Target, the transcriptional regulatory protein DegU: MNRIRVLIADDHQILAEGVRGLLEAEFEVIGVVADGRELVAAAKRLLPAVIVADVTMPLLNGIEAAVQLRDAGVTAKVVFLTMHRDVAYARRALDAGASGYVLKHSVTSELLTAIREALCGQTYISPIIAGELFQSYRDGDASSSGSPQRLTARQREVSPFL
Starting binder: SELDYALEELKREFPENKEIVEQFEKEIRKISEEFSEETLKKLIEIFKKALKEKKNLHLLVASLEQGEYDSPEEVIEIFEEIFNQ

Predicted structure:
């Protein structure tokens, strides 16, 4: 009998079933929701210890949902399970208060560890992304590429991955 | 084709897993024009092993559905990782 309660949020049913199967050996999966609005409502009602959420979901994306939950005082640890490798997504997730950012293709090797570390007050980031994040800090300030990476330029890469 | 034969063989050999095998076929066919026949064959071989061991079938299919890959070799590595642990 697992006492740690986990809520899963992903609109892709096949993945959600795979994640449930992976987690049920150690955790109690108390719900599966398919969009960010349902995530916010369910987390407030069920009070999970951990949320495993996709970044990209209909109606309200996972990062926006995490912000709403934080602002509402919900203390659940948020671990993102996502296809997005971009450092920009990882930074936004961390700014929203996430305790984990795990790539979907690393789910079997990393997700359980990420959840355990989140429960211990640590933050887990998939190594590929962590390396790029460190590299971005070592490069210092704004890039000299002449690119419009100021992030305020129109429809940048930040949100279009659905 | 070799792809059609391999997928039909999976369906014949594992009728008790019909639904997930059909989902696997759907995802393989979506990517079939992007990857070599050799890569597709390797993915099918790994999935067949997973069917025999009854392990991580949904995660394997989900990685094809949702995956973002830099190369065909990365797809195979991901499949191997999911299957082995």
């Amino acid at each position: 009998m697992n006492r740690i309660r986990v809520l899963i949020a992903d609109d892709h049913q096949i993945l959600a079933e795979g994640v449930r199967g992976l987690l049920e050996a150690e955790f109690e999966v108390i719900g599966v929701v398919a969009d960010g609005r349902e995530l916010v409502a369910a987390a407030k009602r069920l009070l999970p210890a951990v949320i495993v959420a996709d970044v990209t979901m209909p109606l309200l994306n996972g990062i926006e949902a995490a912000v709403q939950l934080r602002d509402a005082g919900v203390t659940a640890k948020v671990v993102f399970l996502t296809m997005h490798r971009d450092v920009a997504y990882a930074r936004r997730a961390l700014d929203a208060g996430a305790s984990g950012y795990v790539l979907k293709h690393s789910v079997t090797s990393e997700l359980l560890t990420a959840i355990r570390e989140a429960l211990c007050g640590q933050t887990y980031i998939s190594p590929i992304i962590a390396g790029e994040l460190f590299q971005s800090y070592r490069d210092g300030d704004a890039s000299s590429s002449g690119s419009p990476q100021r992030l305020t330029a129109r429809q940048r890469e930040v949100s279009p991955f659905l | 084709s070799e792809l059609d034969y391999a997928l039909e063989e999976l369906k014949r050999e594992f009728p008790e897993n019909k639904e997930i095998v059909e989902q696997f076929e759907k995802e393989i066919r979506k990517i079939s024009e992007e990857f070599s026949e050799e890569t597709l064959k390797k993915l099918i071989e790994i999935f067949k092993k997973a069917l025999k061991e009854k392990k991580n079938l949904h995660l394997l299919v989900a990685s094809l559905e949702q995956g973002e890959y830099d190369s065909p070799e990365e797809v195979i590595e991901i499949f191997e990782e999911i299957f082995n642990q």

Every structure and binding outcome below is a computed estimate that only experiments could confirm.

## Mutant 1

The baseline is the starting binder. H58, in helix 4, lies against the target's I14 and E17, and E74, in helix 5, forms a salt bridge with the target's R85. What does H58F with E74H do to the binder's affinity for the target?

Prediction: Lowers it. Neither new side chain gets a dependable placement. Histidine lacks glutamate's full negative charge, so the salt bridge to R85 is probably weakened or lost. The two substitutions came together, so the blame can't be divided. The baseline stays.

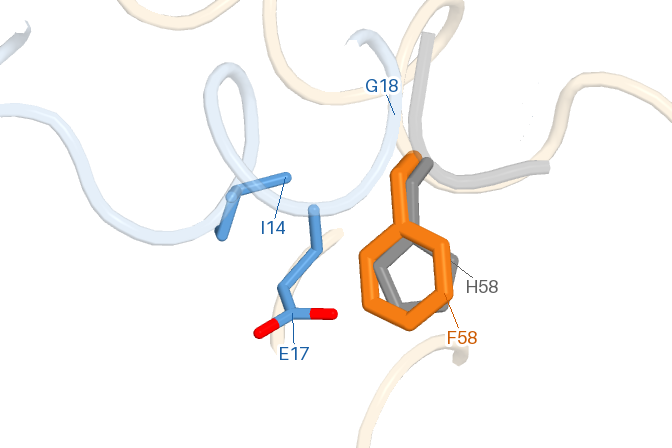
Close-up of H58F, old side chain gray, new one orange, with the target's I14, E17 and G18 in blue. In every panel, a dashed line is a polar contact in that particular model; the description keeps to bonds found in a majority of the models.

## Mutant 2

L59, in helix 4, packs against the target's G18 and V107. E68, in the loop after that helix, only grazes the target's M83 and H84. Rate L59V plus E68N as a modification to the binder's binding.

Prediction: Harmful, most likely. The interface is no longer placed with confidence. Valine is smaller than leucine, so it may fill the space beside G18 and V107 less well, though E68N could share the blame. The baseline stays.

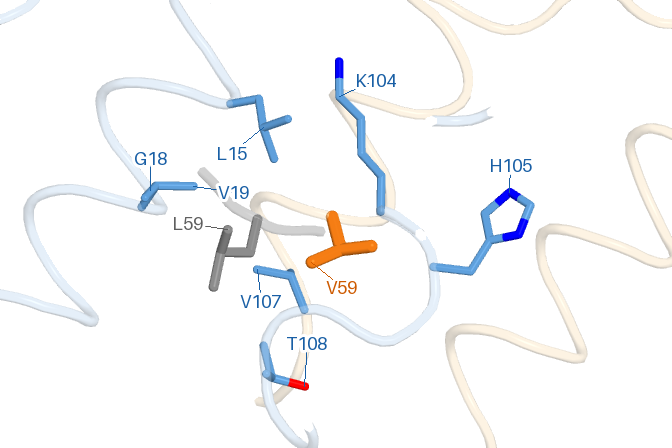
Close-up of L59V with the target's L15, G18, V19, K104, H105, V107 and T108.

## Mutant 3

A62, in helix 4, sits on the target's I14 and L15. In helix 5, I78 rests on the target's H105 and E81 hydrogen-bonds to its S109. Are A62R, I78L and E81T together bad news for binding?

Prediction: Yes, binding suffers badly. None of the three has a trustworthy new position. One likely problem is R62, which puts a long, charged side chain where a small one met two nonpolar residues. The mutant can't show how much each substitution matters, and the baseline is unchanged.

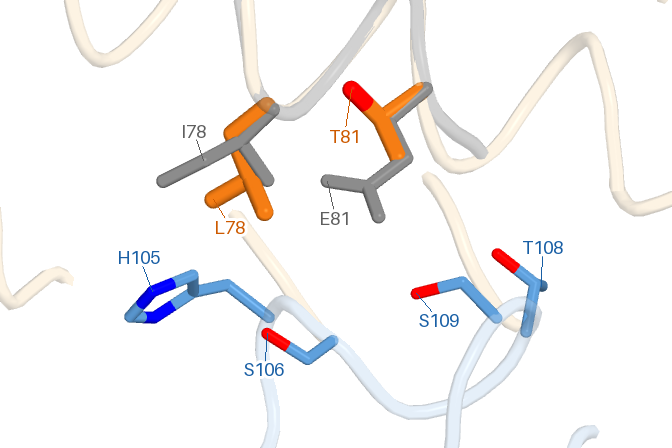
Close-up of E81T and I78L, the variant laid onto the earlier design's pose, with the target's H105, S106, T108 and S109.

## Mutant 4

E65, in helix 4, makes only slight contact with the target's H12 and I14, while I78 in helix 5 packs on H105. What does E65W with I78N do to the binder's affinity for the target?

Prediction: Nothing meaningful; affinity holds steady. W65 now lies against the target's H12 and M83, and neighboring Q66 also reaches M83, but N78 merely brushes H105. The large aromatic ring may make up for the weaker contact at 78. With no gain, neither substitution is carried forward.

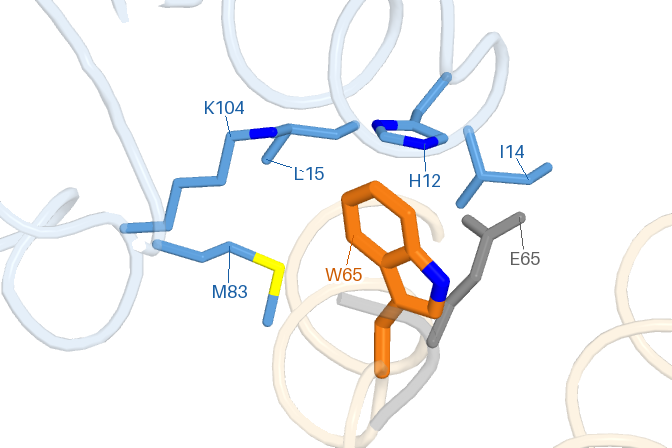
Close-up of E65W with the target's H12, I14, L15, M83 and K104.

## Mutant 5

L59 still packs on the target's G18 and V107 from helix 4, and E81 in helix 5 still hydrogen-bonds to S109. Rate L59V plus E81L as a modification to the binder's binding.

Prediction: Harmful, most likely, and by a wide margin. Neither replacement is placed reliably. Leucine's side chain cannot form the hydrogen bond that E81 made, which may be part of the loss, but V59 changes at the same time. The baseline stays.

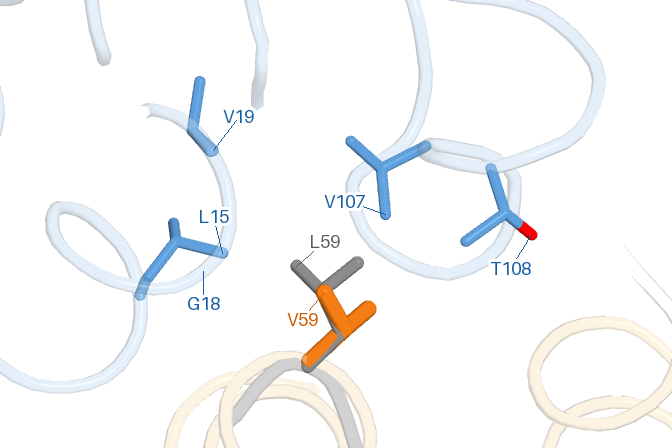
Close-up of L59V, the variant laid onto the earlier design's pose, with the target's L15, G18, V19, V107 and T108.

## Mutant 6

Three binder positions change: L59 in helix 4, on the target's G18 and V107; D70 in the loop, just touching R85; and I82 in helix 5, against T108. Are L59Q, D70R and I82F bad news for binding?

Prediction: Yes, binding drops sharply. The new contacts can't be read with confidence. R70 would bring a positive charge toward the target's positive R85, a plausible source of repulsion. The other two substitutions may matter as much. The baseline stays.

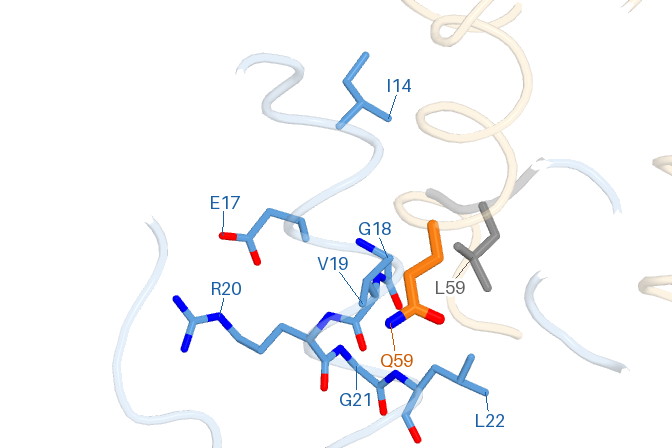
Close-up of L59Q, the variant laid onto the earlier design's pose, with the target's I14, E17, G18, V19, R20, G21 and L22.

## Mutant 7

A62 in helix 4 touches the target's I14 and L15, loop residue E68 skims M83 and H84, and I82 in helix 5 meets T108. What do A62L, E68I and I82Y do to the binder's affinity for the target?

Prediction: They lower it greatly. No clear arrangement emerges for the new side chains. Leucine is bulkier than alanine and may crowd I14 and L15, but that is only one of three candidate causes. The baseline stays.

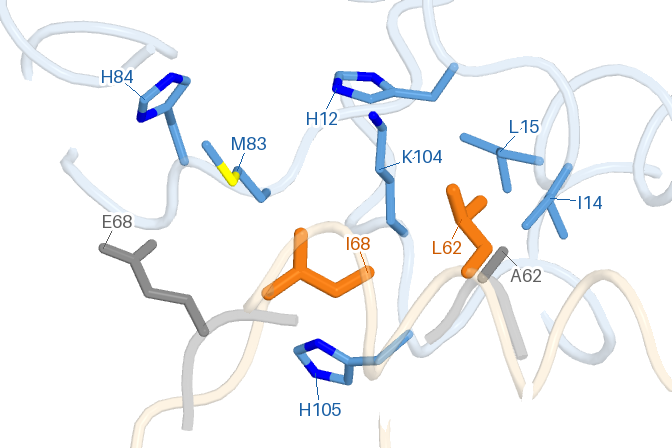
Close-up of E68I and A62L, the variant laid onto the earlier design's pose, with the target's H12, I14, L15, M83, H84, K104 and H105.

## Mutant 8

In helix 4, A62 packs on the target's I14 and L15, while Q66 packs on H12 and hydrogen-bonds to K104. In helix 5, E74 holds its salt bridge with R85. Rate A62G, Q66M and E74R as a modification to the binder's binding.

Prediction: Beneficial, most likely. M66 covers the target's H12, L15, M83 and K104, a spread that suits its long, nonpolar side chain. G62 makes only light contact, and R74 sits near the like-charged R85. L59 gains V19, and E65 now hydrogen-bonds to the backbone of Q13 and I14, while E81 loses S109. The gain belongs to the set; no single substitution can claim it. G62, M66 and R74 enter the baseline.

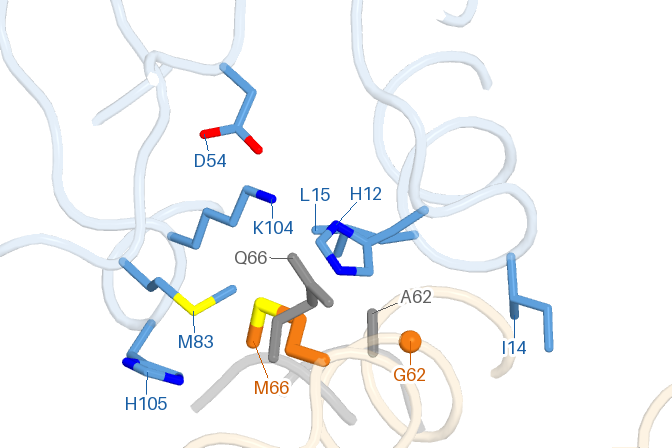
Close-up of Q66M and A62G with the target's H12, I14, L15, D54, M83, K104 and H105.

## Mutant 9

H58 in helix 4 packs on the target's I14 and E17. One helix turn or so along, E65 packs on H12 and I14 and hydrogen-bonds to the backbone of Q13, I14 and L15. Is H58I with E65R bad news for binding?

Prediction: Yes, binding suffers severely. Neither residue is confidently placed. Arginine swaps E65's negative charge for a positive one, which probably disrupts its hydrogen bonds to the target's backbone. I58 may contribute too. The baseline stays.

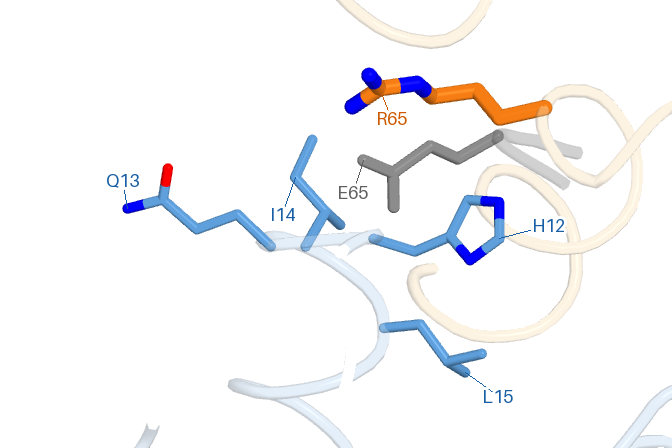
Close-up of E65R with the target's H12, Q13, I14 and L15.

## Mutant 10

G62 now makes only faint contact with the target's I14 and L15, and E65 keeps its hydrogen bonds to the backbone of Q13, I14 and L15. Both are in helix 4. What does G62V with E65Q do to the binder's affinity for the target?

Prediction: Lowers it, by a lot. The new contacts are unresolved. Valine adds bulk beside I14 and L15, which may not be tolerated. Glutamine can still hydrogen-bond, so its share of the loss is unclear. The baseline stays.

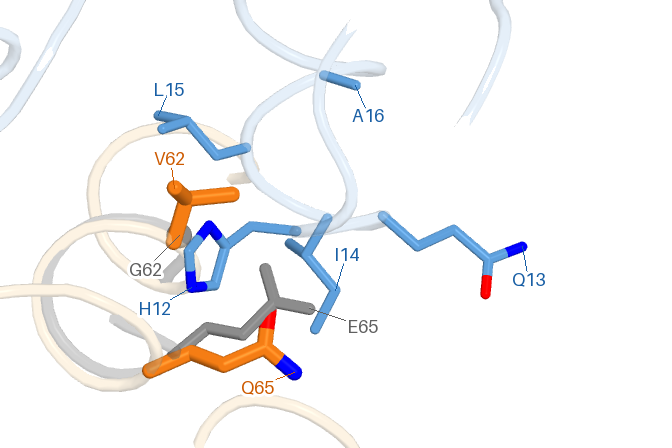
Close-up of E65Q and G62V, the variant laid onto the earlier design's pose, with the target's H12, Q13, I14, L15 and A16.

## Mutant 11

L59 in helix 4 packs on the target's G18, V19 and V107. In the following loop, E68 packs on M83, and D70 has no steady partner. Rate L59N, E68Q and D70S as a modification to the binder's binding.

Prediction: Harmful, most likely, and strongly so. The replacements have no firm placement. Asparagine is polar and shorter than leucine, a poor match for V19 and V107, though the other substitutions can't be cleared. The baseline stays.

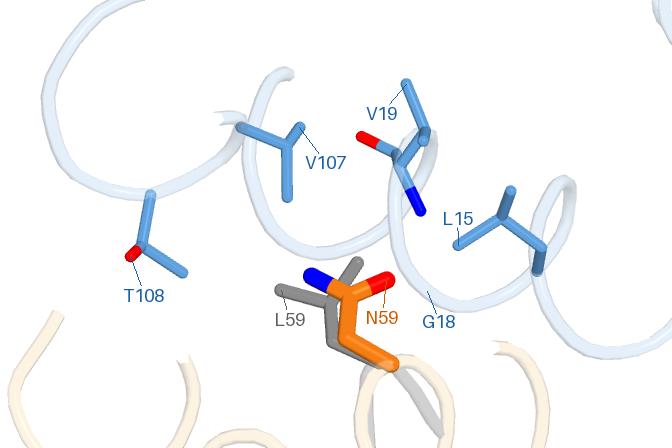
Close-up of L59N, the variant laid onto the earlier design's pose, with the target's L15, G18, V19, V107 and T108.

## Mutant 12

This mutant has a single substitution. E65 in helix 4 packs on the target's H12 and I14 and hydrogen-bonds to the backbone of Q13, I14 and L15. Is E65V bad news for binding?

Prediction: Yes, binding suffers. The binder shifts on the target, and V65 packs on M83 instead. Valine's side chain cannot hydrogen-bond, so the backbone contacts are gone, a likely reason for the loss. The baseline stays.

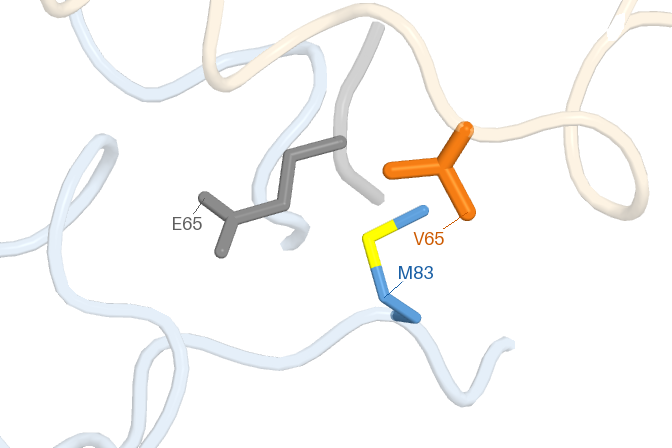
Close-up of E65V, the old binder laid onto the new pose, with the target's M83.

## Mutant 13

All three positions are in helix 4. L59 packs on the target's G18, V19 and V107; V61 on I14; M66 on H12, L15, M83 and K104. What do L59M, V61F and M66L do to the binder's affinity for the target?

Prediction: They lower it drastically. None of the new side chains is placed dependably. Every swap keeps a nonpolar residue, so polarity doesn't explain the loss; a mismatch in size or shape is more plausible. The baseline stays.

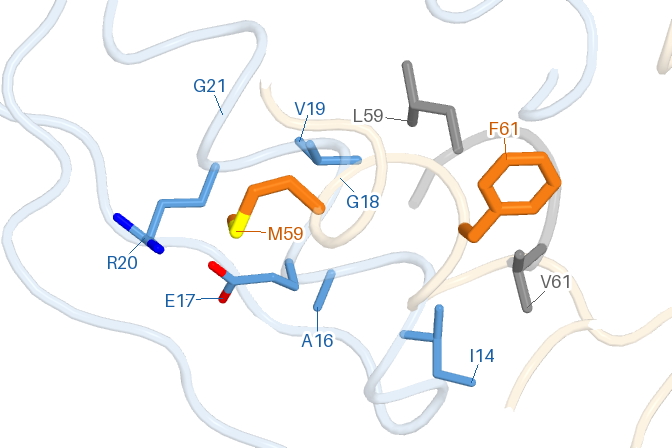
Close-up of L59M and V61F, the variant laid onto the earlier design's pose, with the target's I14, A16, E17, G18, V19, R20 and G21.

## Mutant 14

H58 in helix 4 packs on the target's I14 and E17, and I78 in helix 5 packs on H105. Rate H58A plus I78L as a modification to the binder's binding.

Prediction: Beneficial, most likely, and by a large step. A58 keeps E17 but gives up I14, and L78 stays on H105. Elsewhere, N56 hydrogen-bonds to the backbone of G18, D70 forms a salt bridge with R85, and I82 packs on T108, while L59 loses V19. A small residue at 58 may suit the site, but L78 shares the credit. A58 and L78 join the baseline.

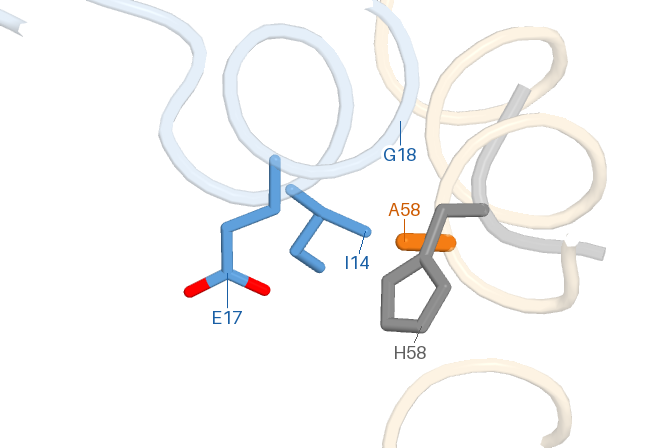
Close-up of H58A with the target's I14, E17 and G18.

## Mutant 15

Q23 in helix 2 packs on the target's I14. In helix 4, E65 packs on H12 and I14 and hydrogen-bonds to the backbone of Q13, I14 and L15, while M66 packs on L15, M83 and K104. Are Q23R, E65S and M66G bad news for binding?

Prediction: Yes, binding falls steeply. R23 keeps I14 and adds a salt bridge with the target's E17, yet that isn't enough. S65 retains only H12, partly through a backbone hydrogen bond, and Q85 loses L22. Glycine has no side chain to replace M66's broad contact, a probable part of the loss. The baseline stays.

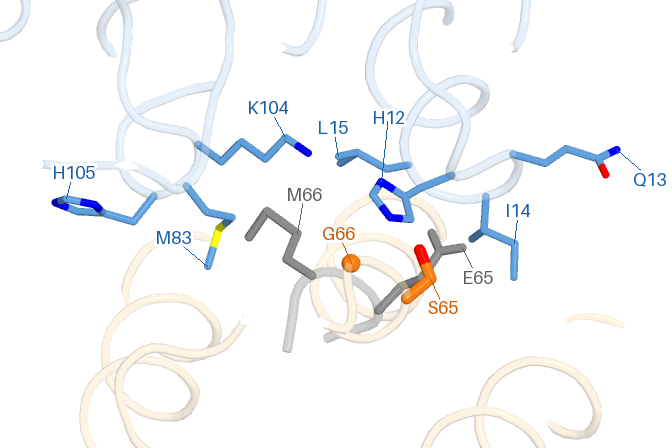
Close-up of E65S and M66G with the target's H12, Q13, I14, L15, M83, K104 and H105.

## Mutant 16

Another single substitution: E68, in the loop after helix 4, packs on the target's M83. What does E68M do to the binder's affinity for the target?

Prediction: Raises it, by a large step. M68 packs on the target's L15, M83, K104 and V107, M66 also touches H12, and R74 hydrogen-bonds to the backbone of H105. E65 meanwhile loses H12 and its bonds to the backbone of Q13 and I14. A long, nonpolar side chain probably suits L15, M83 and V107 better than a charged one. Since nothing else changed, the gain is due to E68M, and M68 joins the baseline.

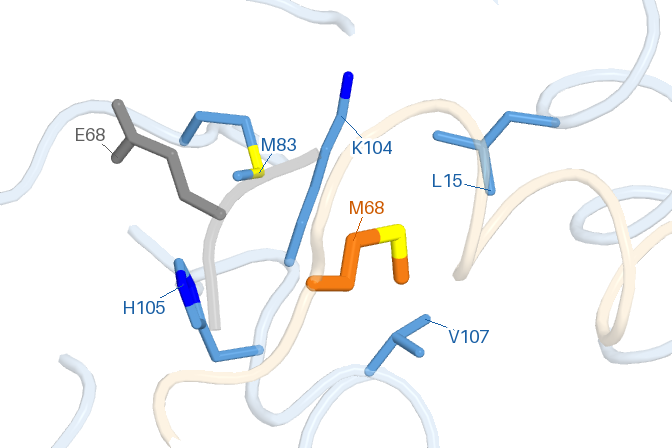
Close-up of E68M, the old binder laid onto the new pose, with the target's L15, M83, K104, H105 and V107.

## Mutant 17

M66 in helix 4 packs on the target's H12, L15 and M83; M68 in the loop on L15, M83, K104 and V107; L78 in helix 5 only grazes T108. Rate M66T, M68E and L78N as a modification to the binder's binding.

Prediction: Harmful, most likely, and heavily so. The binder shifts. T66 keeps H12 and M83, E68 keeps only M83, and N78 gains a hydrogen bond to R85 and contact with H105. L59 regains V19 and E65 recovers H12 and the backbone of Q13, but N56 loses G18 and A58 loses E17. Trading two long, nonpolar side chains for shorter or charged ones likely costs more than the new polar contacts return. The baseline stays.

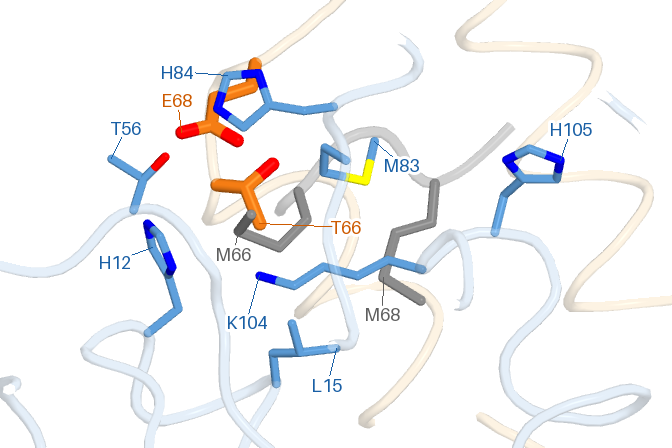
Close-up of M66T and M68E with the target's H12, L15, T56, M83, H84, K104 and H105.

## The best design

Mutant 16 is the overall best, predicted to bind far better than the starting binder. It carries A58, G62, M66, M68, R74 and L78: SELDYALEELKREFPENKEIVEQFEKEIRKISEEFSEETLKKLIEIFKKALKEKKNLALLVGSLEMGMYDSPERVIELFEEIFNQ

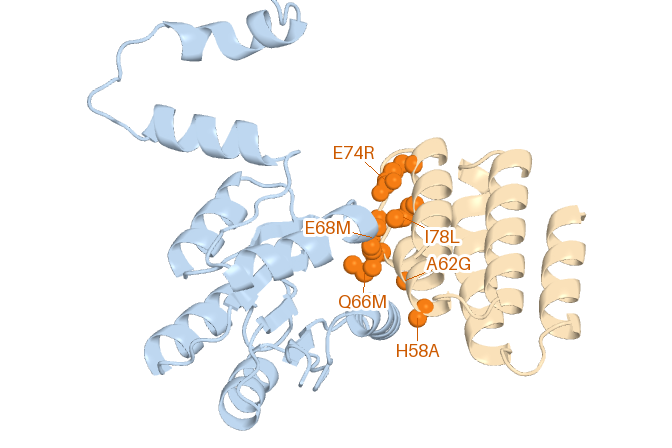
The whole final complex, target pale blue and binder pale orange, with the side chains that differ from the start as orange spheres.

## What this target wants from a binder

The predictions favor a nonpolar core facing the target's I14, L15, M83 and V107. The clearest lesson is at 68, where methionine alone brings a large gain. Methionine at 66 also belongs to the improved designs, and leucine, glycine and threonine there all appear in losing sets. L59 and V61 are best kept: every replacement tried fares worse, though always in company.

Small residues look right at 58 and 62. Alanine at 58 and glycine at 62 arrive with gains, while bulkier choices accompany losses.

Polar contacts support this core: N56 to the backbone of G18, D70 to R85, R74 to the backbone of H105, and E81 to T108. E65 is worth keeping too. Valine alone weakens binding there, although the best design relies less on E65's hydrogen bonds.

What to avoid is bulk at 62, polar residues at 59, and short or charged side chains in place of the methionines. A new salt bridge, like the one R23 makes, does not make up for losing that core. Position 78 remains unsettled, since leucine appears in both a losing and a winning set.